The target is a PIN domain nuclease from Gammaproteobacteria.

Target sequence: MKLFLIDTHILLWWLCESPRLRPEIKNLIANPYNEIYVSSVSLWEASIKRALGRLEFDQEEILIAIEYGRFRELPITVQHGLVAGNLPRHHDDPFDRMLIAQAQVEGLSIIT

Starting nanobody, numbered sequentially along the chain: EVQLVESGGGLVQAGGSLRLSCVASGITIENNEMAWYRQPPGNERDWVATIFRTRTHYADSVKGRFTVSRDNAKNTLYLQMNSLEPEDTATYYCWDQYSRIWGQGTLVTVSS

All structures and binding effects described here are computed predictions, not measurements.

## Step 1: E33K

What happens when the binder's Glu33, in CDR1, reverses its charge?

Result: Predicted binding is much weaker. Glu33 hydrogen-bonds to the backbone of target Tyr68 and Arg70 and lies against Gly69 and Arg70. The lysine variant cannot be placed reliably, possibly because its positive charge is unwelcome beside the arginine. The starting design stays.

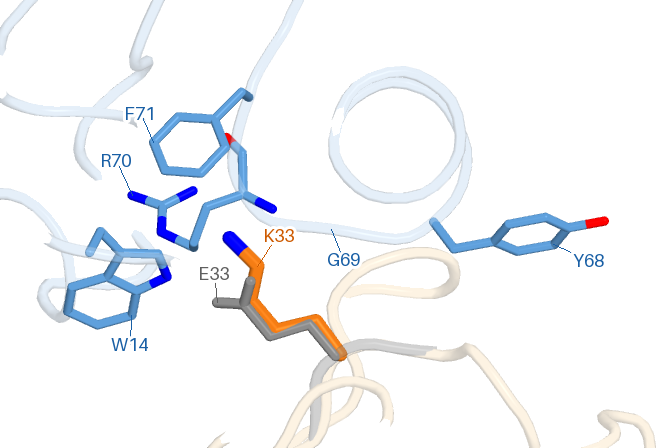
E33K overlaid on the earlier pose near target Tyr68, Gly69 and Arg70, with the old side chain gray, the new one orange and target residues blue. Dashes in these pictures mark polar contacts in a single prediction; the discussion ignores those that don't recur across predictions.

## Step 2: H57G + R100D

How does the binder fare with glycine in CDR2 and aspartate in CDR3?

Result: Predicted affinity falls, and the pair is dropped. His57 rests on target Trp14 and Glu17 and hydrogen-bonds to the Trp14 backbone, while Arg100 forms a salt bridge with target Glu35. The variant's pose is uncertain, and either the lost ring or the reversed charge could be responsible.

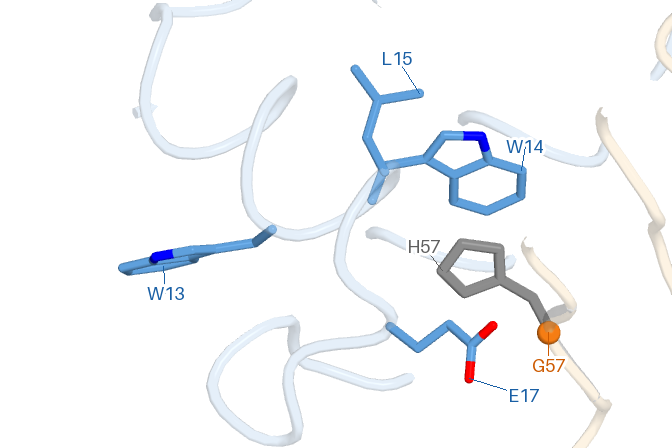
H57G overlaid on the earlier pose near target Trp14 and Glu17.

## Step 3: N32I + F52V + H57Y

What comes of one substitution in CDR1 and two in CDR2?

Result: Predicted binding is much stronger, and all three are carried forward. Ile32, like the asparagine, only grazes target Tyr68. Where Phe52 lay on target Leu15, Ile64 and Ala65, the smaller valine meets Tyr68. Tyr57 gives up the Trp14 contacts, rests on Leu15 and Glu17, and hydrogen-bonds to Glu61.

Elsewhere, binder Glu33 gains a salt bridge with target Arg70 and binder Trp47 reaches Trp14, though some contacts with Glu17 disappear. Less bulk at 52 may let the binder settle better, but no single substitution can take the credit.

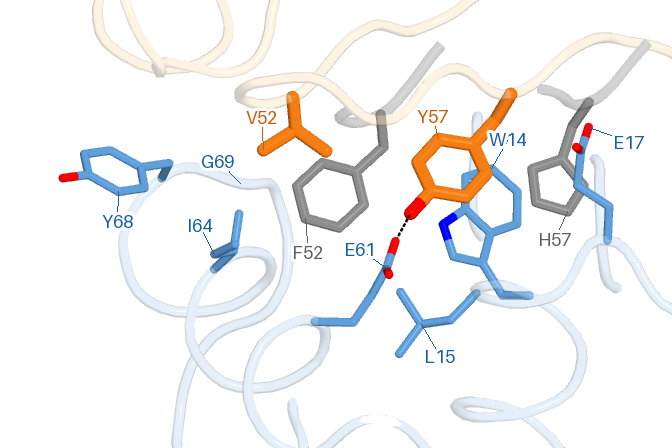
H57Y and F52V near target Leu15, Glu17, Glu61 and Tyr68.

## Step 4: N31G + E33G + R55K

What do two glycines in CDR1 and a lysine in CDR2 do?

Result: The combination is predicted to be very harmful and is discarded. No dependable pose emerges. The glycines remove side chains that lay against target Tyr68 and Arg70, a plausible cause. Lysine keeps the charge with which Arg55 paired with target Asp58 and Glu61, but has a different shape.

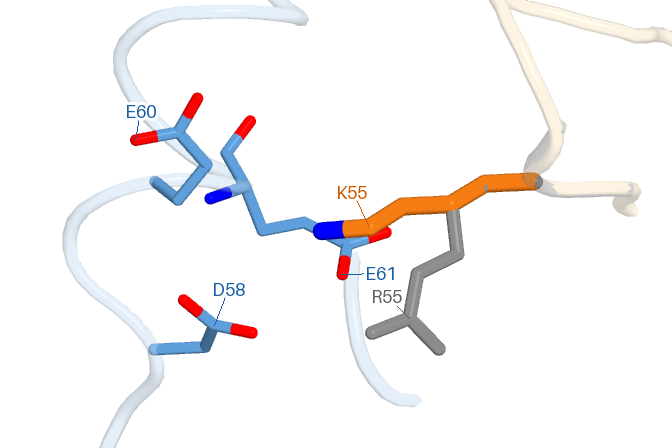
R55K overlaid on the earlier pose near target Asp58 and Glu61.

## Step 5: E33Q

Does it matter whether binder position 33 holds an acid or an amide?

Result: Predicted affinity falls sharply, and the binder's placement becomes uncertain. Glutamine is about the size of glutamate and can still hydrogen-bond, but cannot form the salt bridge with target Arg70. This lone substitution suggests that the negative charge matters, so Glu33 stays.

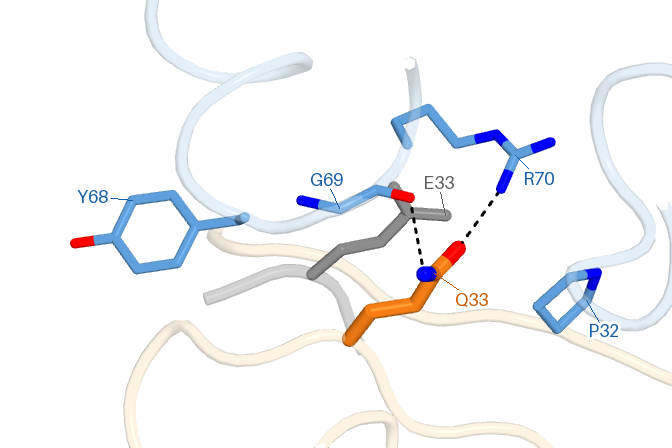
E33Q near target Tyr68, Gly69 and Arg70.

## Step 6: Y58Q + Q97S

What is the effect of smaller polar residues in CDR2 and CDR3?

Result: Predicted binding is weaker, and neither is kept. Tyr58 only brushes target Glu17 and Lys26, and glutamine makes no lasting contact. Ser97 trades the glutamine's packing on target Arg70 for contact with Gly69 and a hydrogen bond to the Tyr68 backbone. Binder Arg100 also loses its salt bridge with Glu35, so the new bond may not cover the losses.

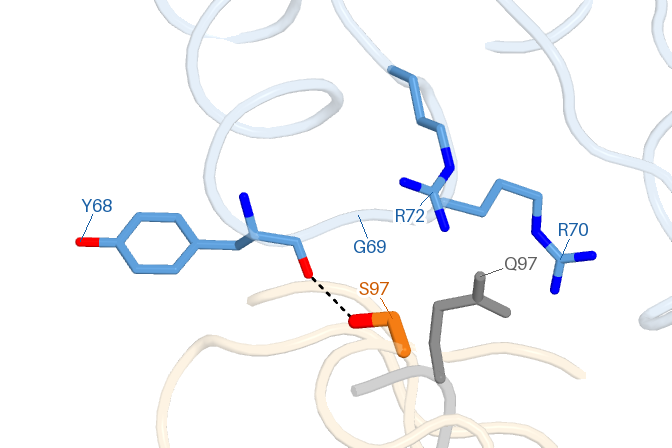
Q97S near target Tyr68, Gly69 and Arg70.

## Step 7: E33D + Y58G

How does a shorter acid at binder position 33 fare alongside glycine at 58?

Result: Predicted affinity drops steeply, and the pair is rejected. Asp33 keeps the backbone hydrogen bonds but loses the salt bridge to target Arg70, perhaps for lack of reach. Gly58 only skims target Asn27. The binder shifts, and its Tyr37 loses hydrogen bonds to Ala30 and Arg70. Either substitution could drive the movement.

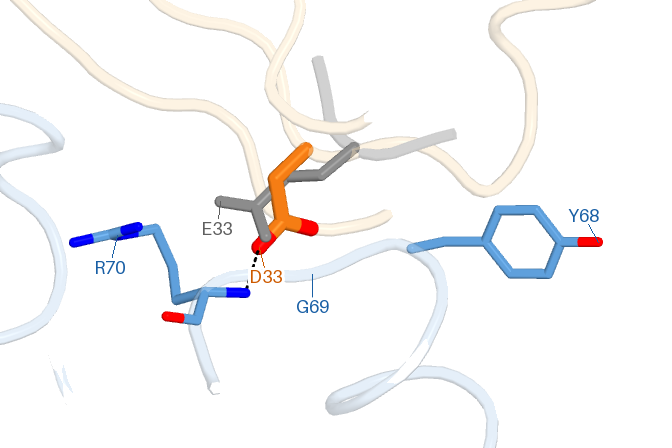
E33D near target Tyr68, Gly69 and Arg70.

## Step 8: I32V + R53W + Y57N

What follows from trimming binder positions 32 and 57 while putting tryptophan at 53?

Result: Predicted binding is far weaker, so the set is dropped. Tryptophan cannot reproduce the salt bridge from Arg53 to target Glu60, and asparagine lacks the ring that Tyr57 lays on Leu15 and Glu17. Ile32 had little contact to lose. Without a trustworthy pose, these causes remain guesses.

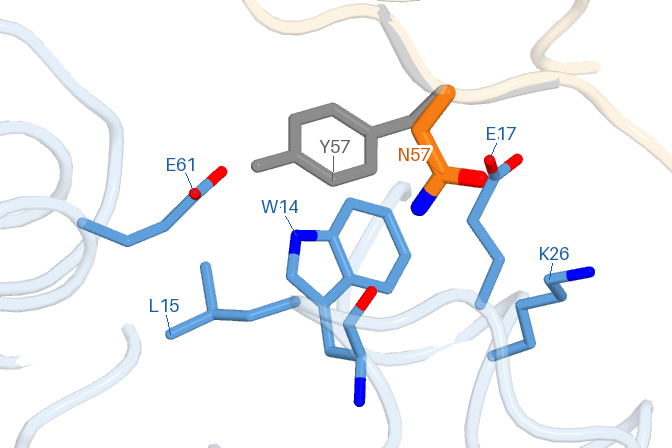
Y57N overlaid on the earlier pose near target Leu15, Glu17 and Glu61.

## Step 9: R55Y + Y57H

What if CDR2 takes tyrosine at 55 and returns to histidine at 57?

Result: Predicted affinity rises, making this the best design so far. Tyr55 replaces the arginine's salt bridges to target Asp58 and Glu61 with a hydrogen bond to Asp58 and packing on Asp58, Glu61 and Ile64. His57 exchanges the tyrosine's hydrogen bond to Glu61 for its original contacts with Trp14.

A ring with a hydroxyl may suit this partly acidic, partly hydrophobic patch, although the two substitutions are not tested apart.

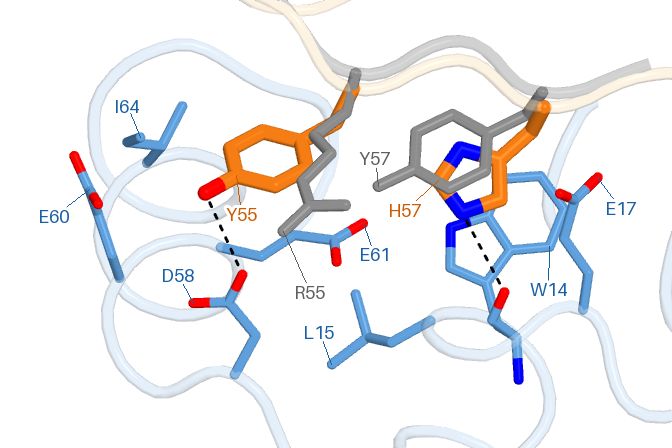
Y57H and R55Y near target Trp14, Asp58, Glu61 and Ile64.

## Step 10: N31K + I32H

How do lysine and histidine behave side by side in CDR1?

Result: The pair is predicted to be harmful and is not adopted. Both lie against target Tyr68, a closer contact than Ile32 made. However, binder Glu33 loses its salt bridge with Arg70, Val52 leaves Tyr68, and Tyr55 loses its hydrogen bond to Asp58. These losses may outweigh the new contacts.

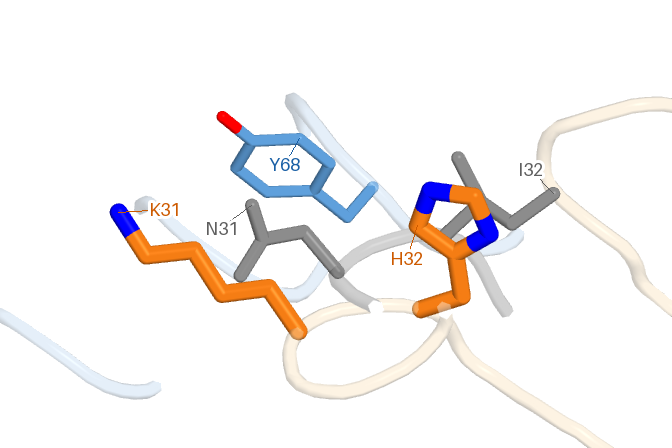
N31K and I32H beside target Tyr68.

## Step 11: Y58L + R100K

What changes with leucine in CDR2 and lysine in CDR3?

Result: The pair is predicted to be harmless but brings no gain, so the best design so far stands. Leu58 makes a backbone hydrogen bond to target Glu17, which the tyrosine only grazed. Lys100 loses the salt bridge to target Glu35 and remains near the like-charged Arg72. That bridge may be dispensable, or the effects may cancel.

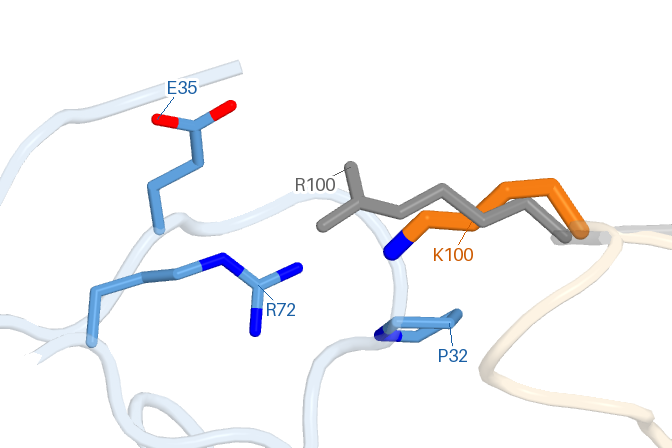
R100K near target Glu35 and Arg72.

## Step 12: E33Q + Y55K + R100N

How does the binder respond to a charge change in each CDR?

Result: Predicted affinity falls a long way, and nothing is retained. The variant has no well-defined pose. It gives up the Tyr55 ring on target Ile64 and the charges that pair with Arg70 and Glu35. E33Q was very harmful alone in the step 5 prediction and could account for this too.

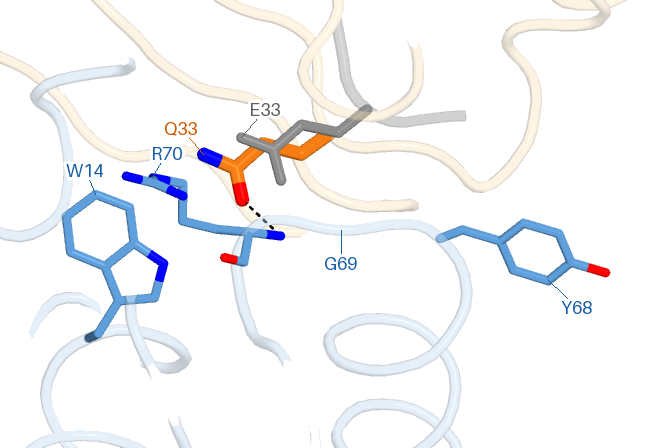
E33Q near target Tyr68, Gly69 and Arg70.

## Step 13: N31T + R53Q + Y58D

What do threonine in CDR1 and glutamine and aspartate in CDR2 bring?

Result: Predicted binding is much weaker, and the set is abandoned. Binder Asn31 lay on target Tyr68, and Arg53 paired with Glu60. Removing that positive charge while adding an acid near target Glu17 may suit this acidic surface poorly, but the pose is too uncertain to tell.

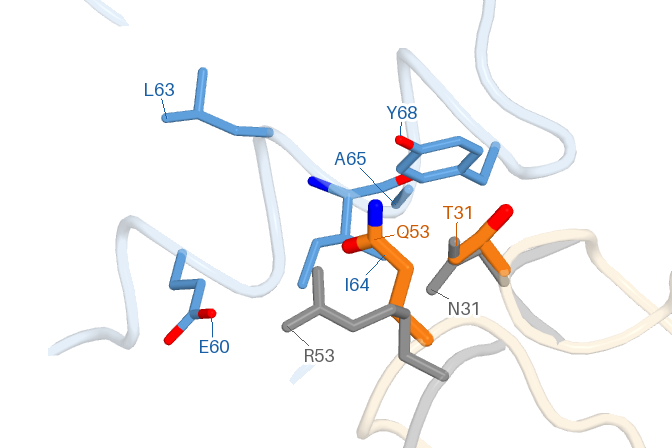
R53Q and N31T overlaid on the earlier pose near target Glu60, Ile64 and Tyr68.

## Step 14: E33Q + Y55R

What happens when glutamine at binder position 33 accompanies the original arginine at 55?

Result: This pairing is predicted to be very harmful and is set aside. Arg55 could in principle pair with target Asp58 and Glu61 again, yet no reliable pose appears. As in step 5, the missing charge opposite Arg70 is the likely problem.

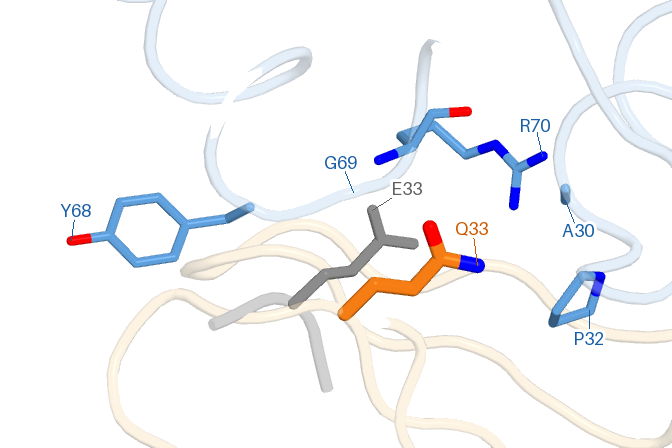
E33Q near target Pro32, Tyr68 and Arg70.

## Step 15: V52M + Y58N

How do methionine and asparagine fare in CDR2?

Result: Predicted affinity falls sharply, so both are discarded. Val52 fits against target Tyr68, while Tyr58 makes only glancing contacts. The longer methionine might crowd the target's helix, but the variant cannot be positioned with confidence, and asparagine may contribute.

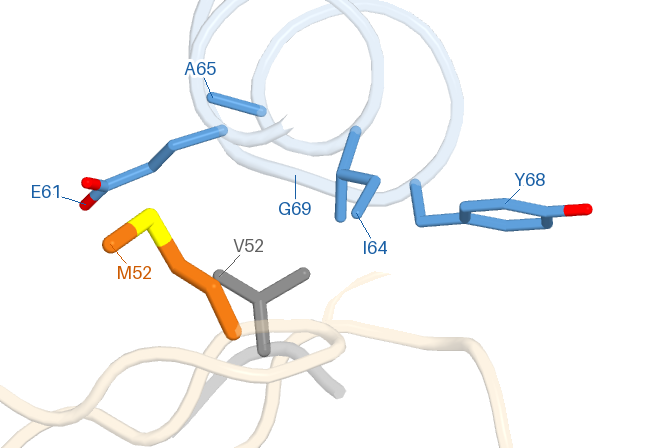
V52M overlaid on the earlier pose near target Ile64, Ala65 and Tyr68.

## Step 16: E33A + Y55R + H57F

What results from alanine in CDR1 with arginine and phenylalanine in CDR2?

Result: Predicted binding is far weaker, and none is carried forward. Ala33 loses the contacts with target Tyr68, Gly69 and Arg70 and merely brushes Pro32. The binder shifts: Arg55 leaves the Asp58 patch to pair with target Glu17, and Phe57 lies on Trp14, Lys26 and Ala30. These new contacts apparently cannot replace the hold that Glu33 provides.

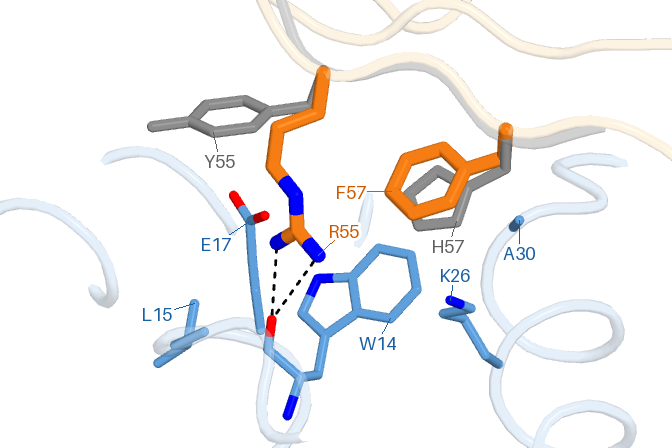
Y55R and H57F near target Trp14, Glu17 and Lys26, with the old binder overlaid on the new pose.

## Step 17: V52L + Y58M

What about leucine and methionine at binder positions 52 and 58?

Result: Predicted affinity falls, and the pair is not kept. Leu52 adds target Ile64 and Ala65 to the valine's contact with Tyr68, and Met58 makes backbone hydrogen bonds to Glu17 and Lys26. However, binder Asn31 leaves Tyr68, and Tyr55 loses its bond to Asp58 and its packing on Ile64. Extra bulk at 52 may displace these neighbors.

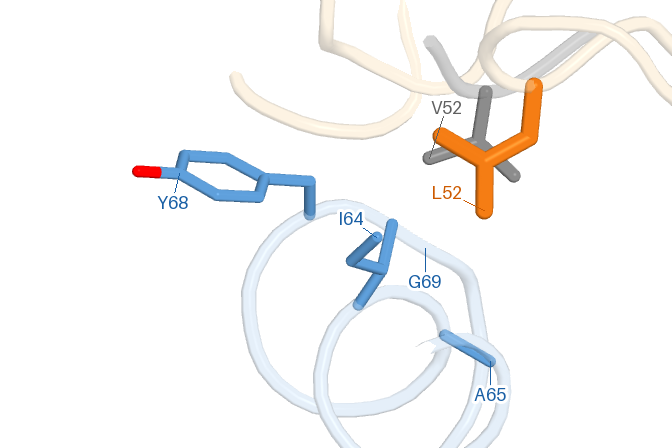
V52L near target Ile64, Ala65 and Tyr68.

## Step 18: I32W

What does a large aromatic residue do at position 32 of CDR1?

Result: The substitution is predicted to be helpful and joins the best design so far. Isoleucine only grazes target Tyr68, whereas tryptophan packs against it. This is the sole change, so the gain belongs to Trp32, probably because its broad ring covers more of the tyrosine.

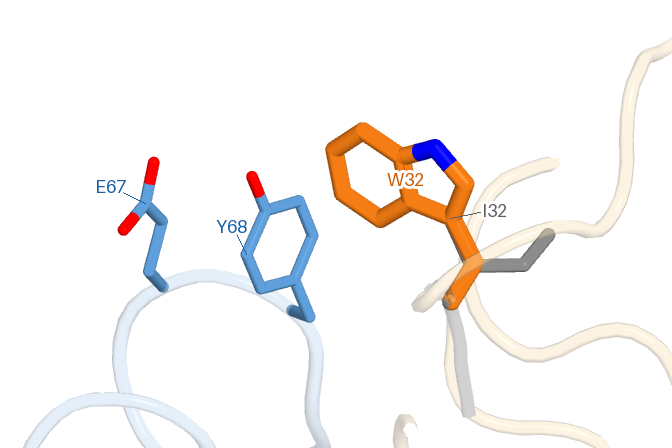
I32W beside target Glu67 and Tyr68.

## Step 19: R53S + Y58V

How do serine and valine perform in CDR2?

Result: Predicted binding is much weaker, and both are rejected. Ser53 still touches target Ile64 but loses the arginine's salt bridge to Glu60. Val58 lacks the backbone hydrogen bond that Tyr58 now makes to target Glu17. Either loss could matter, though every variant replacing Arg53 fares very poorly.

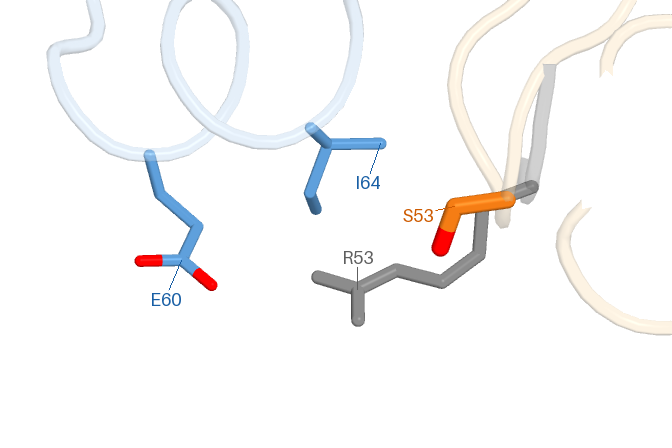
R53S near target Glu60 and Ile64.

## What this target wants

The best design overall comes from step 18. It differs from the start by N32W + F52V + R55Y, and its predicted binding is much stronger, with a confidently modelled interface.

Final sequence: EVQLVESGGGLVQAGGSLRLSCVASGITIENWEMAWYRQPPGNERDWVATIVRTYTHYADSVKGRFTVSRDNAKNTLYLQMNSLEPEDTATYYCWDQYSRIWGQGTLVTVSS

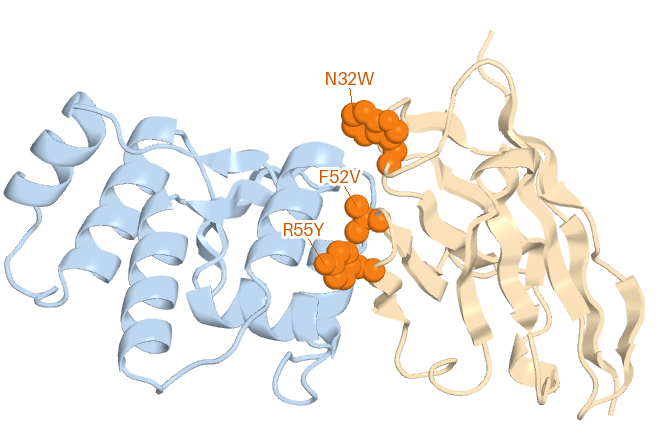
The final complex, with the target pale blue, the binder pale orange and side chains that differ from the start as orange spheres.

The predictions favor a binder that holds the target's Tyr68 to Arg70 segment. The clearest requirement is glutamate at binder position 33, opposite Arg70. Around target Tyr68, they favor tryptophan at 32, Asn31 beside it and a compact valine at 52.

In CDR2, they favor arginine at 53 for target Glu60, tyrosine at 55 for Asp58, Glu61 and Ile64, and histidine at 57, which finally rests on Trp14 and Leu15 and hydrogen-bonds to Glu61. These preferences, like those at 31 and 52, rest on combined substitutions and are less certain.

The binder's Tyr37, Trp47, Trp95 and Trp102 cover a target surface that includes Trp14, Ala30, Pro32 and Tyr33, while its Asp60 and Lys63 pair with target Lys26 and Glu17. None of these is varied, so their importance is untested.

The predictions argue against replacing Glu33 and, more tentatively, against removing the charge at 53, enlarging 52 or stripping the ring from 57. They also caution against adding local contacts at the expense of established ones nearby.